# Fitting an antibody to a mixed greasy and polar site on a methyltransferase

This site on a methyltransferase from Eubacteriales posed a problem of mixed chemistry. Hydrophobic side chains on its strands lay beside loops bearing a phenylalanine, acidic groups and exposed backbone. A binder had to cover the greasy surface while leaving the polar groups with partners or water.

Target sequence: MNKLTIEIYLPAVLQRFDVQVPADMKLSQITQLVSEALAQLSGSLYSADTFPILCDQKSGEILNINMTAWDLGLRNGSRLMLI

Starting antibody Fv: VH: DVQLQESGPSLVKPSQTLSLTCSVTGDSIEGRIRSWIRKFPGNRLEYMGFVFYGVKPYYNPSLKSRISITRDTSKNQYYLDLNSVTTEDTATYYCANLGRAYWGQGTLVTVSA VL: DIVLTQSPATLSVTPGNSVSLSCRASQSILNNLHWYQQKSHESPRLLIKYASTLMSGIPSRFSGSGSGTDFTLSINSVETEDFGMYFCQQMLDPLRTFGGGTKLEIK

Backbone model:
Amino acid sequence: MNKLTIEIYLPAVLQRFDVQVPADMKLSQITQLVSEALAQLSGSLYSADTFPILCDQKSGEILNINMTAWDLGLRNGSRLMLI
Amino acid sequence: DVQLQESGPSLVKPSQTLSLTCSVTGDSIEGRIRSWIRKFPGNRLEYMGFVFYGVKPYYNPSLKSRISITRDTSKNQYYLDLNSVTTEDTATYYCANLGRAYWGQGTLVTVSA
Amino acid sequence: DIVLTQSPATLSVTPGNSVSLSCRASQSILNNLHWYQQKSHESPRLLIKYASTLMSGIPSRFSGSGSGTDFTLSINSVETEDFGMYFCQQMLDPLRTFGGGTKLEIK
Repeated sequence: MNKLTIEIYLPAVLQRFDVQVPADMKLSQITQLVSEALAQLSGSLYSADTFPILCDQKSGEILNINMTAWDLGLRNGSRLMLI
Repeated sequence: DVQLQESGPSLVKPSQTLSLTCSVTGDSIEGRIRSWIRKFPGNRLEYMGFVFYGVKPYYNPSLKSRISITRDTSKNQYYLDLNSVTTEDTATYYCANLGRAYWGQGTLVTVSA
Repeated sequence: DIVLTQSPATLSVTPGNSVSLSCRASQSILNNLHWYQQKSHESPRLLIKYASTLMSGIPSRFSGSGSGTDFTLSINSVETEDFGMYFCQQMLDPLRTFGGGTKLEIK
């Protein structure tokens, strides 16, 4: 299983996190996975039950939930934002 | 305590722009997804879109050519502009933070000649 | 767009009886479903988040179940204060679509 290391900016706590996600996972599942991971890594300053949305950090474009990470063009070192 | 309140005209003429304000107290608008929703006569709810700092505004595709959602952090307010309205835009308009389940009280806007 | 289909459109019930309201999604939304109650001239009130998590202050006679595409809101022993509109809303896709609603009314 190919995994990607991506950087997530979490503006709610002004922190960045590196997370690993399967390249063939749909963004809908990635968003839930990342949300839960960041709730723990932030020491509960961020809550996973706020229904977050993943965006490209540079462009601010909302990512399509029905595409896989690989099909969206995500690679190691990709920078996303969780809002 | 967090409160959201809609304000604006209750009557708009066809072809004009409907403009509403959501005033937020008890919370900063910068850290939350800020949404607009409307309820038509007949109890149908429609999600209109949202604004968030650093993200392009997100709009319902059915409204994309007519809708603009903006914010003013210094006033802790965000706004809805809906261009070229028709009588079919008659609805109760709500501002909301859906993740925290905070809704404004709603404001009825009637589009009539 | 993710379409939510609620059924029935109207549900008549005698207080004290139990009911179930259906919400069906056009694609899997996992457990990303809200249930709202809306009474006349009020804003929607969130009853249940994440398909089955009862919100604080909501009576325990309300419960939610389901995942994927099929979801149910159950009300055991309906009370007179429960009459009104019920909506489901999906929270997976950024276009946060609503179901068409079920009107719960006295029989």

Residues were numbered sequentially along each chain, not by an antibody convention. All structures and outcomes came from computational prediction and scoring of the interface, not from measurement. Each design was compared with the reference, the best design up to that point.

## 1. Heavy I33V

Heavy I33V was predicted to be deleterious. In CDR-H1, isoleucine had rested on target I53 and I83, whereas valine reached only I83. Losing a methyl group probably left this hydrophobic patch less well covered.

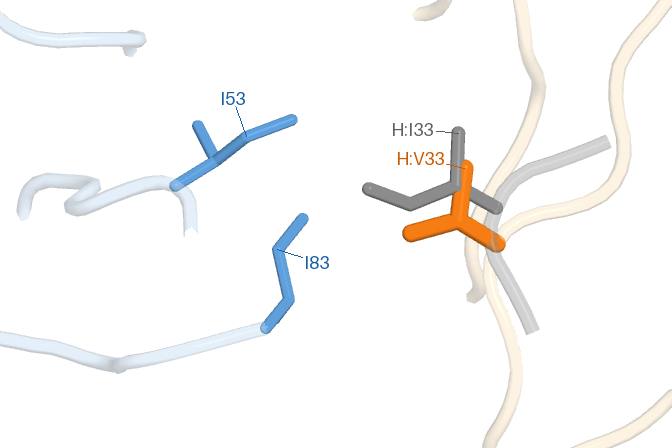
Heavy I33V near target I53 and I83, with the old side chain gray, the new one orange and target residues blue. Dashes in these pictures mark polar contacts in a single prediction; the discussion ignores those that don't recur across predictions.

## 2. Heavy F52Q

By the score, heavy F52Q was far inferior. The CDR-H2 phenylalanine had covered target P11 and I83; glutamine kept only I83, and the backbone hydrogen bond between heavy K56 and target G60 disappeared. A flexible amide seemed a poor substitute for a ring on this nonpolar surface.

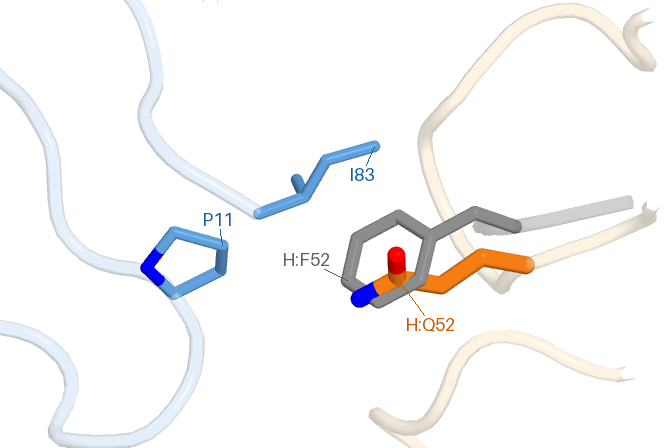
Heavy F52Q with target P11 and I83.

## 3. Light D93W

Light D93W proved inferior by the score. Tryptophan in CDR-L3 retained aspartate's contact with target I65 and added N66, but light Q27 lost its hydrogen bond to N66, and light Y50 let go of target A48 and D49. The large ring may have displaced more useful interactions.

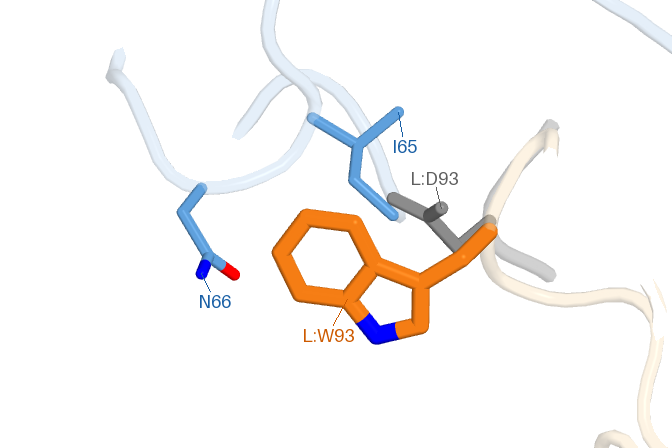
Heavy and light chain interface at light D93W, with target I65 and N66.

## 4. Heavy G54D

The heavy G54D swap was predicted to be deleterious. The CDR-H2 glycine had grazed target G60 and M81, while aspartate found no stable partner. Heavy K56 lost its backbone bond to target G60 and its packing on E61, suggesting that a side chain here disturbed the loop.

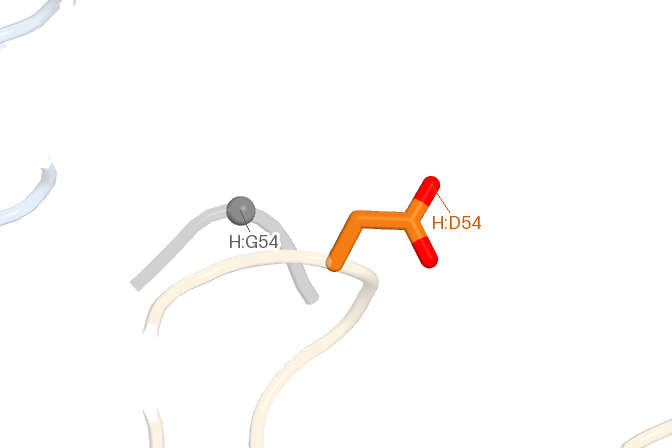
Heavy G54D, with no target residue close enough to draw.

## 5. Heavy G54M

Heavy G54M was predicted to be strongly deleterious. Unlike glycine, methionine settled against target Y9, P11 and M81, yet heavy K56 lost the same interactions as with aspartate. With both a charged and a greasy replacement faring poorly, the loop probably depended on glycine's small size or backbone freedom.

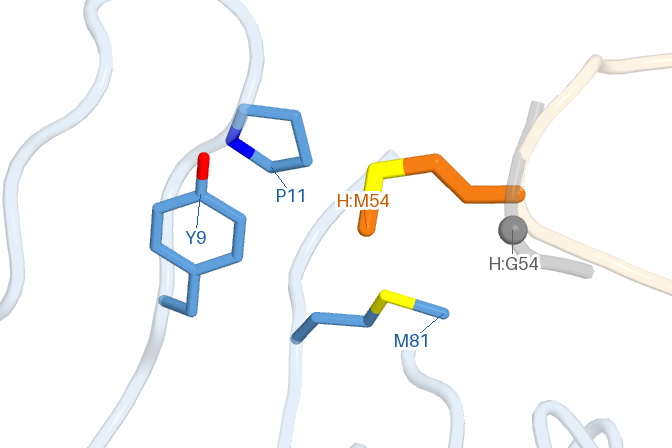
Heavy G54M with target Y9, P11 and M81.

## 6. Heavy F50W

The design with heavy F50W was far inferior by the score. Either ring in CDR-H2 touched target I53, I62 and I83, but with tryptophan the binder shifted. Heavy R32 gained a salt bridge to target D49, while heavy K56 lost its backbone bond to target G60 and its salt bridge to E61. The indole was apparently too large for the original seating.

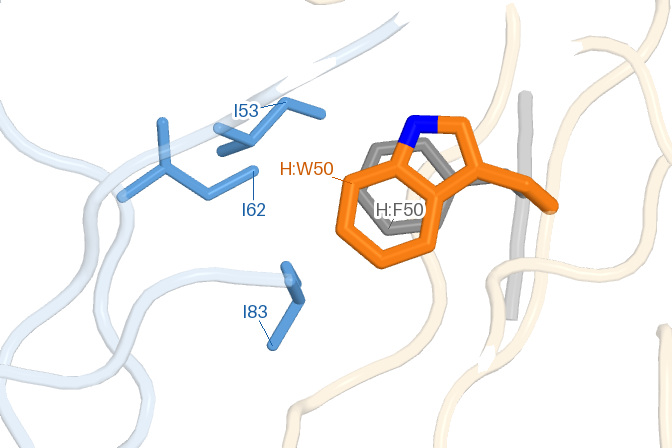
Heavy F50W with target I53, I62 and I83.

## 7. Heavy G99S

Heavy G99S was predicted to be neutral, and the reference stood. Glycine in CDR-H3 had only brushed target T50, and serine brushed T50 and F51. A small side chain seemed to fit without contributing much.

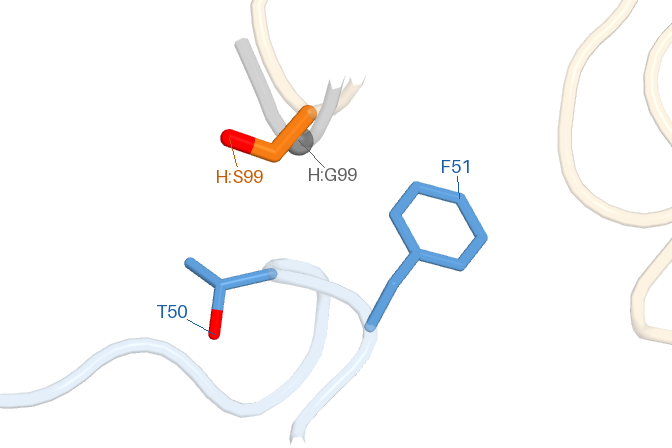
Heavy G99S with target T50 and F51.

## 8. Light R96M

The score rated light R96M inferior. This CDR-L3 arginine had hydrogen-bonded to the backbone of target F51 and lain against I53. Methionine, which cannot donate a side-chain hydrogen bond, simply leaned on F51. Heavy I33 and F50 also reached target F51, but this apparently did not repay the losses, which included the bond from heavy K56 to target G60.

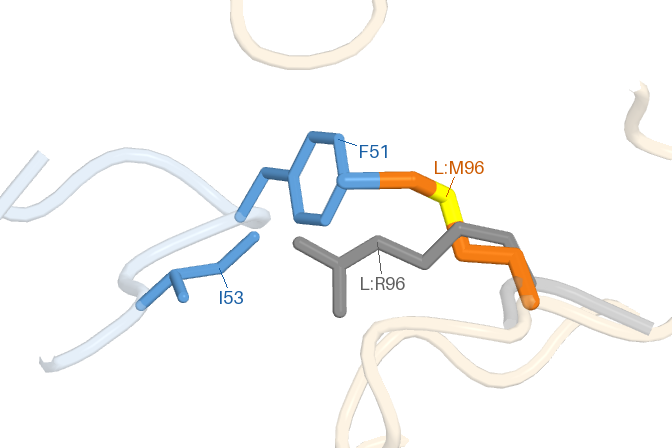
Light R96M with target F51 and I53.

## 9. Heavy R100L

For heavy R100L, the prediction was deleterious. In CDR-H3, arginine had skimmed target T50, and leucine merely skimmed F51. Light Y50 lost its hold on target A48 and D49, so the cost may have been indirect.

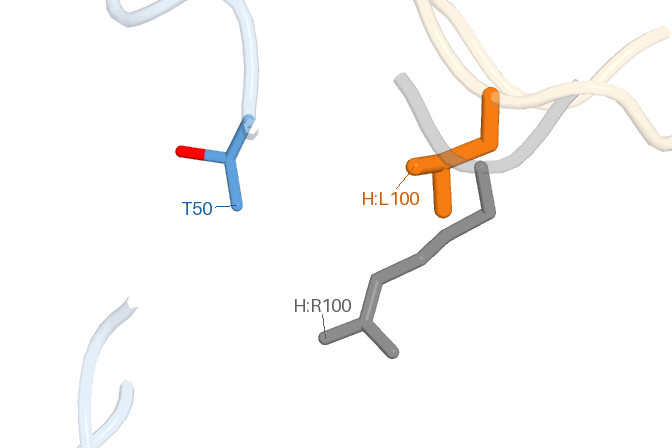
Heavy R100L with target T50.

## 10. Heavy Y58N

Heavy Y58N was predicted to be beneficial and became the reference. Asparagine kept tyrosine's contact with target I62, and nearby heavy K56 now also packed against target G60. Removing the ring may have let CDR-H2 settle closer to that target loop.

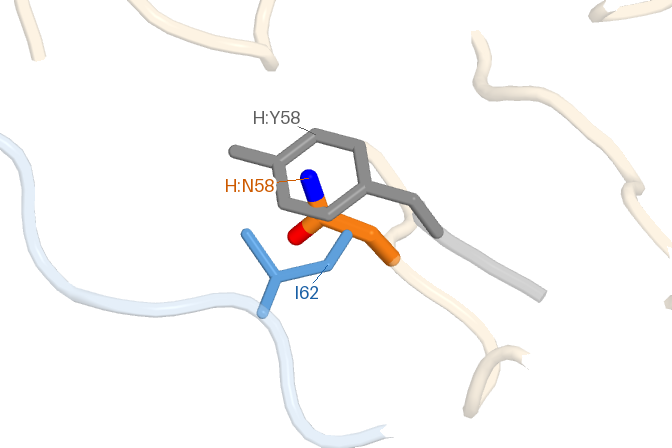
Heavy Y58N with target I62.

## 11. Heavy R100L with N58 in place

On the new reference, heavy R100L was far inferior by the score. Arginine's glancing contact with target T50 gave way to no lasting contact, and light Y50 again lost its bond to the target A48 backbone. These small changes did not explain so large a penalty.

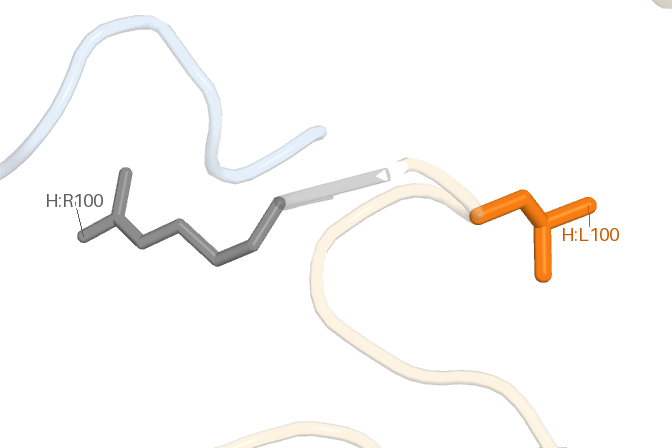
Heavy R100L, with the old binder laid onto the new pose and no target residue close enough to draw.

## 12. Light R96S

Light R96S was predicted to be deleterious. Serine touched target F51 but gave up arginine's bond to its backbone and the contact with I53. Heavy I33 and Y47 met target F51 while light H34 and Y50 left it. As with methionine, the likely shortcoming was the lack of a long hydrogen-bond donor.

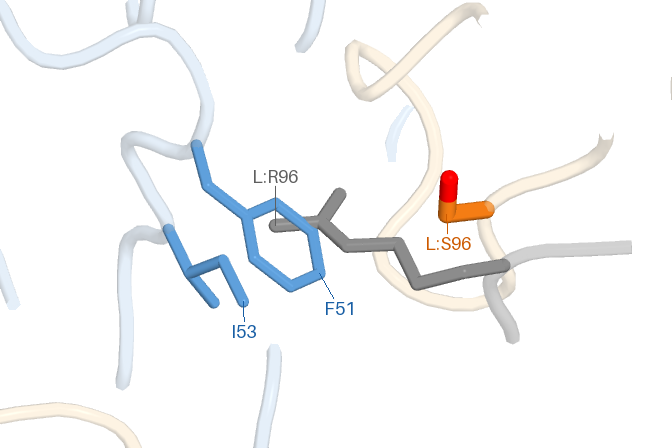
Light R96S with target F51 and I53.

## 13. Light N32L

Swapping in light N32L gave a design inferior by the score. Leucine in CDR-L1 pressed on target F51, which asparagine had hardly reached. However, light H34 lost target F51, light Y50 lost D49 and heavy I33 lost I53. The added hydrophobe seemed to compete with existing packing.

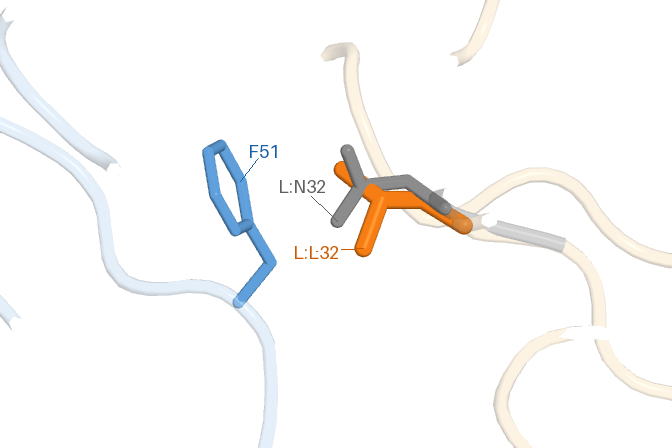
Light N32L with target F51.

## 14. Light L92P

Light L92P was predicted to be severely deleterious. Leucine had lain against target S28 and I65; with proline, the complex could not be modelled reliably, so new contacts were uncertain. Proline restricts the backbone and removes its amide hydrogen, which may have distorted CDR-L3.

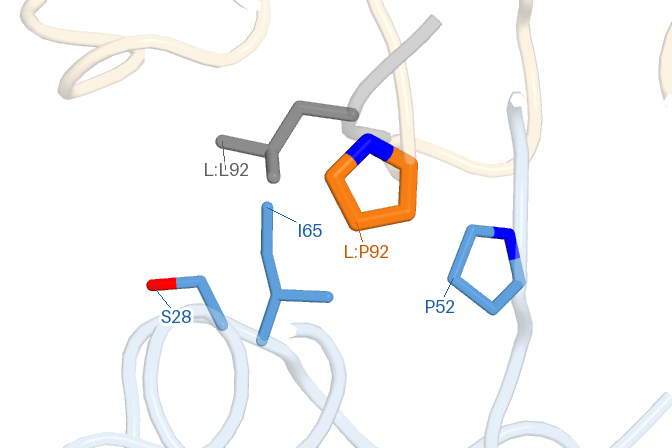
Light L92P with target S28, P52 and I65.

## 15. Heavy G99L

Heavy G99L came out far inferior by the score. Leucine turned glycine's faint touch on target T50 into real packing, but heavy I33 lost target I53 and heavy V55 lost I83. Given that serine was tolerated, bulk here probably levered the binder away from the strands.

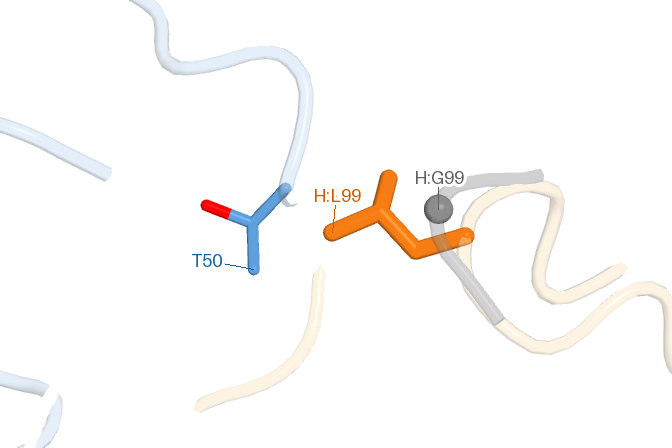
Heavy G99L with target T50.

## 16. Heavy V55I

The prediction for heavy V55I was strongly deleterious. The CDR-H2 valine had contacted target C55, I62 and I83. Isoleucine kept C55 and I62 but traded I83 for G60, which heavy K56 no longer packed against. Even an extra methyl group seemed to crowd this spot.

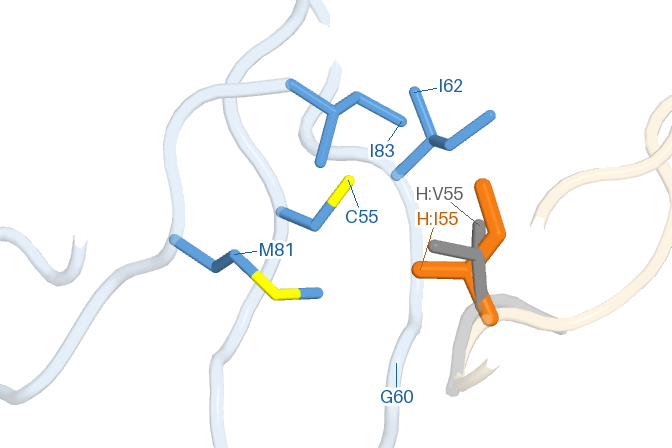
Heavy V55I with target C55, G60, I62, M81 and I83.

## 17. Light M91S

Light M91S was superior by the score and was carried forward. Serine in CDR-L3 touched target F51, as methionine had. Heavy L98 now joined it there, heavy R100 packed on target T50, and light K49 bonded to the target D49 backbone. The smaller residue plausibly let this target loop nestle between the chains, outweighing the loss of heavy V55's contact with target C55 and light Y50's bond to target A48.

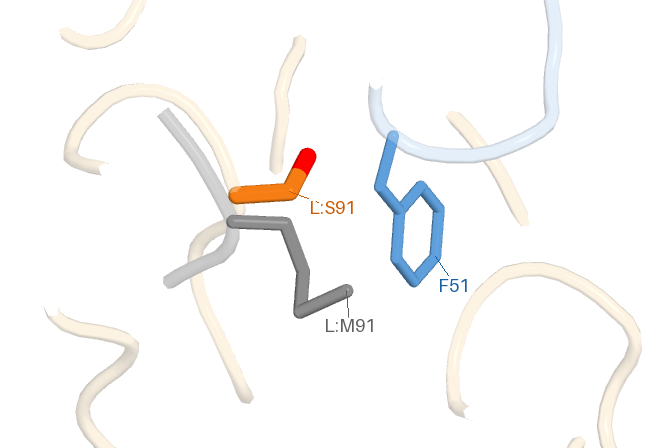
Light M91S with target F51.

## What the predictions favored

The best design overall carried heavy Y58N + light M91S. It was far superior to the start by the score, and its interface was predicted with confidence.

Final sequence: VH: DVQLQESGPSLVKPSQTLSLTCSVTGDSIEGRIRSWIRKFPGNRLEYMGFVFYGVKPNYNPSLKSRISITRDTSKNQYYLDLNSVTTEDTATYYCANLGRAYWGQGTLVTVSA VL: DIVLTQSPATLSVTPGNSVSLSCRASQSILNNLHWYQQKSHESPRLLIKYASTLMSGIPSRFSGSGSGTDFTLSINSVETEDFGMYFCQQSLDPLRTFGGGTKLEIK

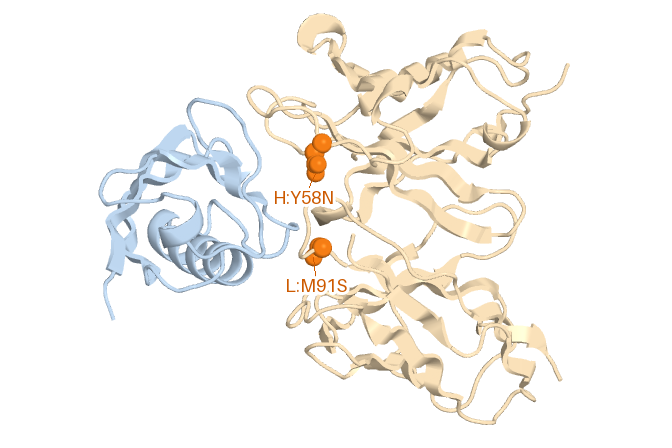
The final complex, with the target pale blue, the binder pale orange and side chains that differ from the start as orange spheres.

The predictions favored closely fitted hydrophobes over target I53, I62, I83 and P11: isoleucine at heavy 33, phenylalanine at heavy 50 and 52, and valine at heavy 55. Beside them, heavy K56 paired with the target G60 backbone and the charge of E61, apparently helped by glycine at heavy 54 and asparagine at heavy 58.

Target F51 seemed to want room for its ring and a partner for its backbone. That meant a small serine at light 91 and a long donor, arginine, at light 96, with light H34, light Y50 and heavy L98 around the ring. Near target T50, the predictions favored a small residue at heavy 99 and arginine at heavy 100. Light L92 covered target S28 and I65, and light Q27 bonded to target N66.

The changes to avoid were extra bulk at heavy 50, 54, 55 and 99 or light 32 and 93, trimming heavy I33, replacing heavy F52 with a polar amide, and proline at light 92. Larger side chains often gained a contact at the expense of others, whereas both retained swaps made a residue smaller while keeping its target partner.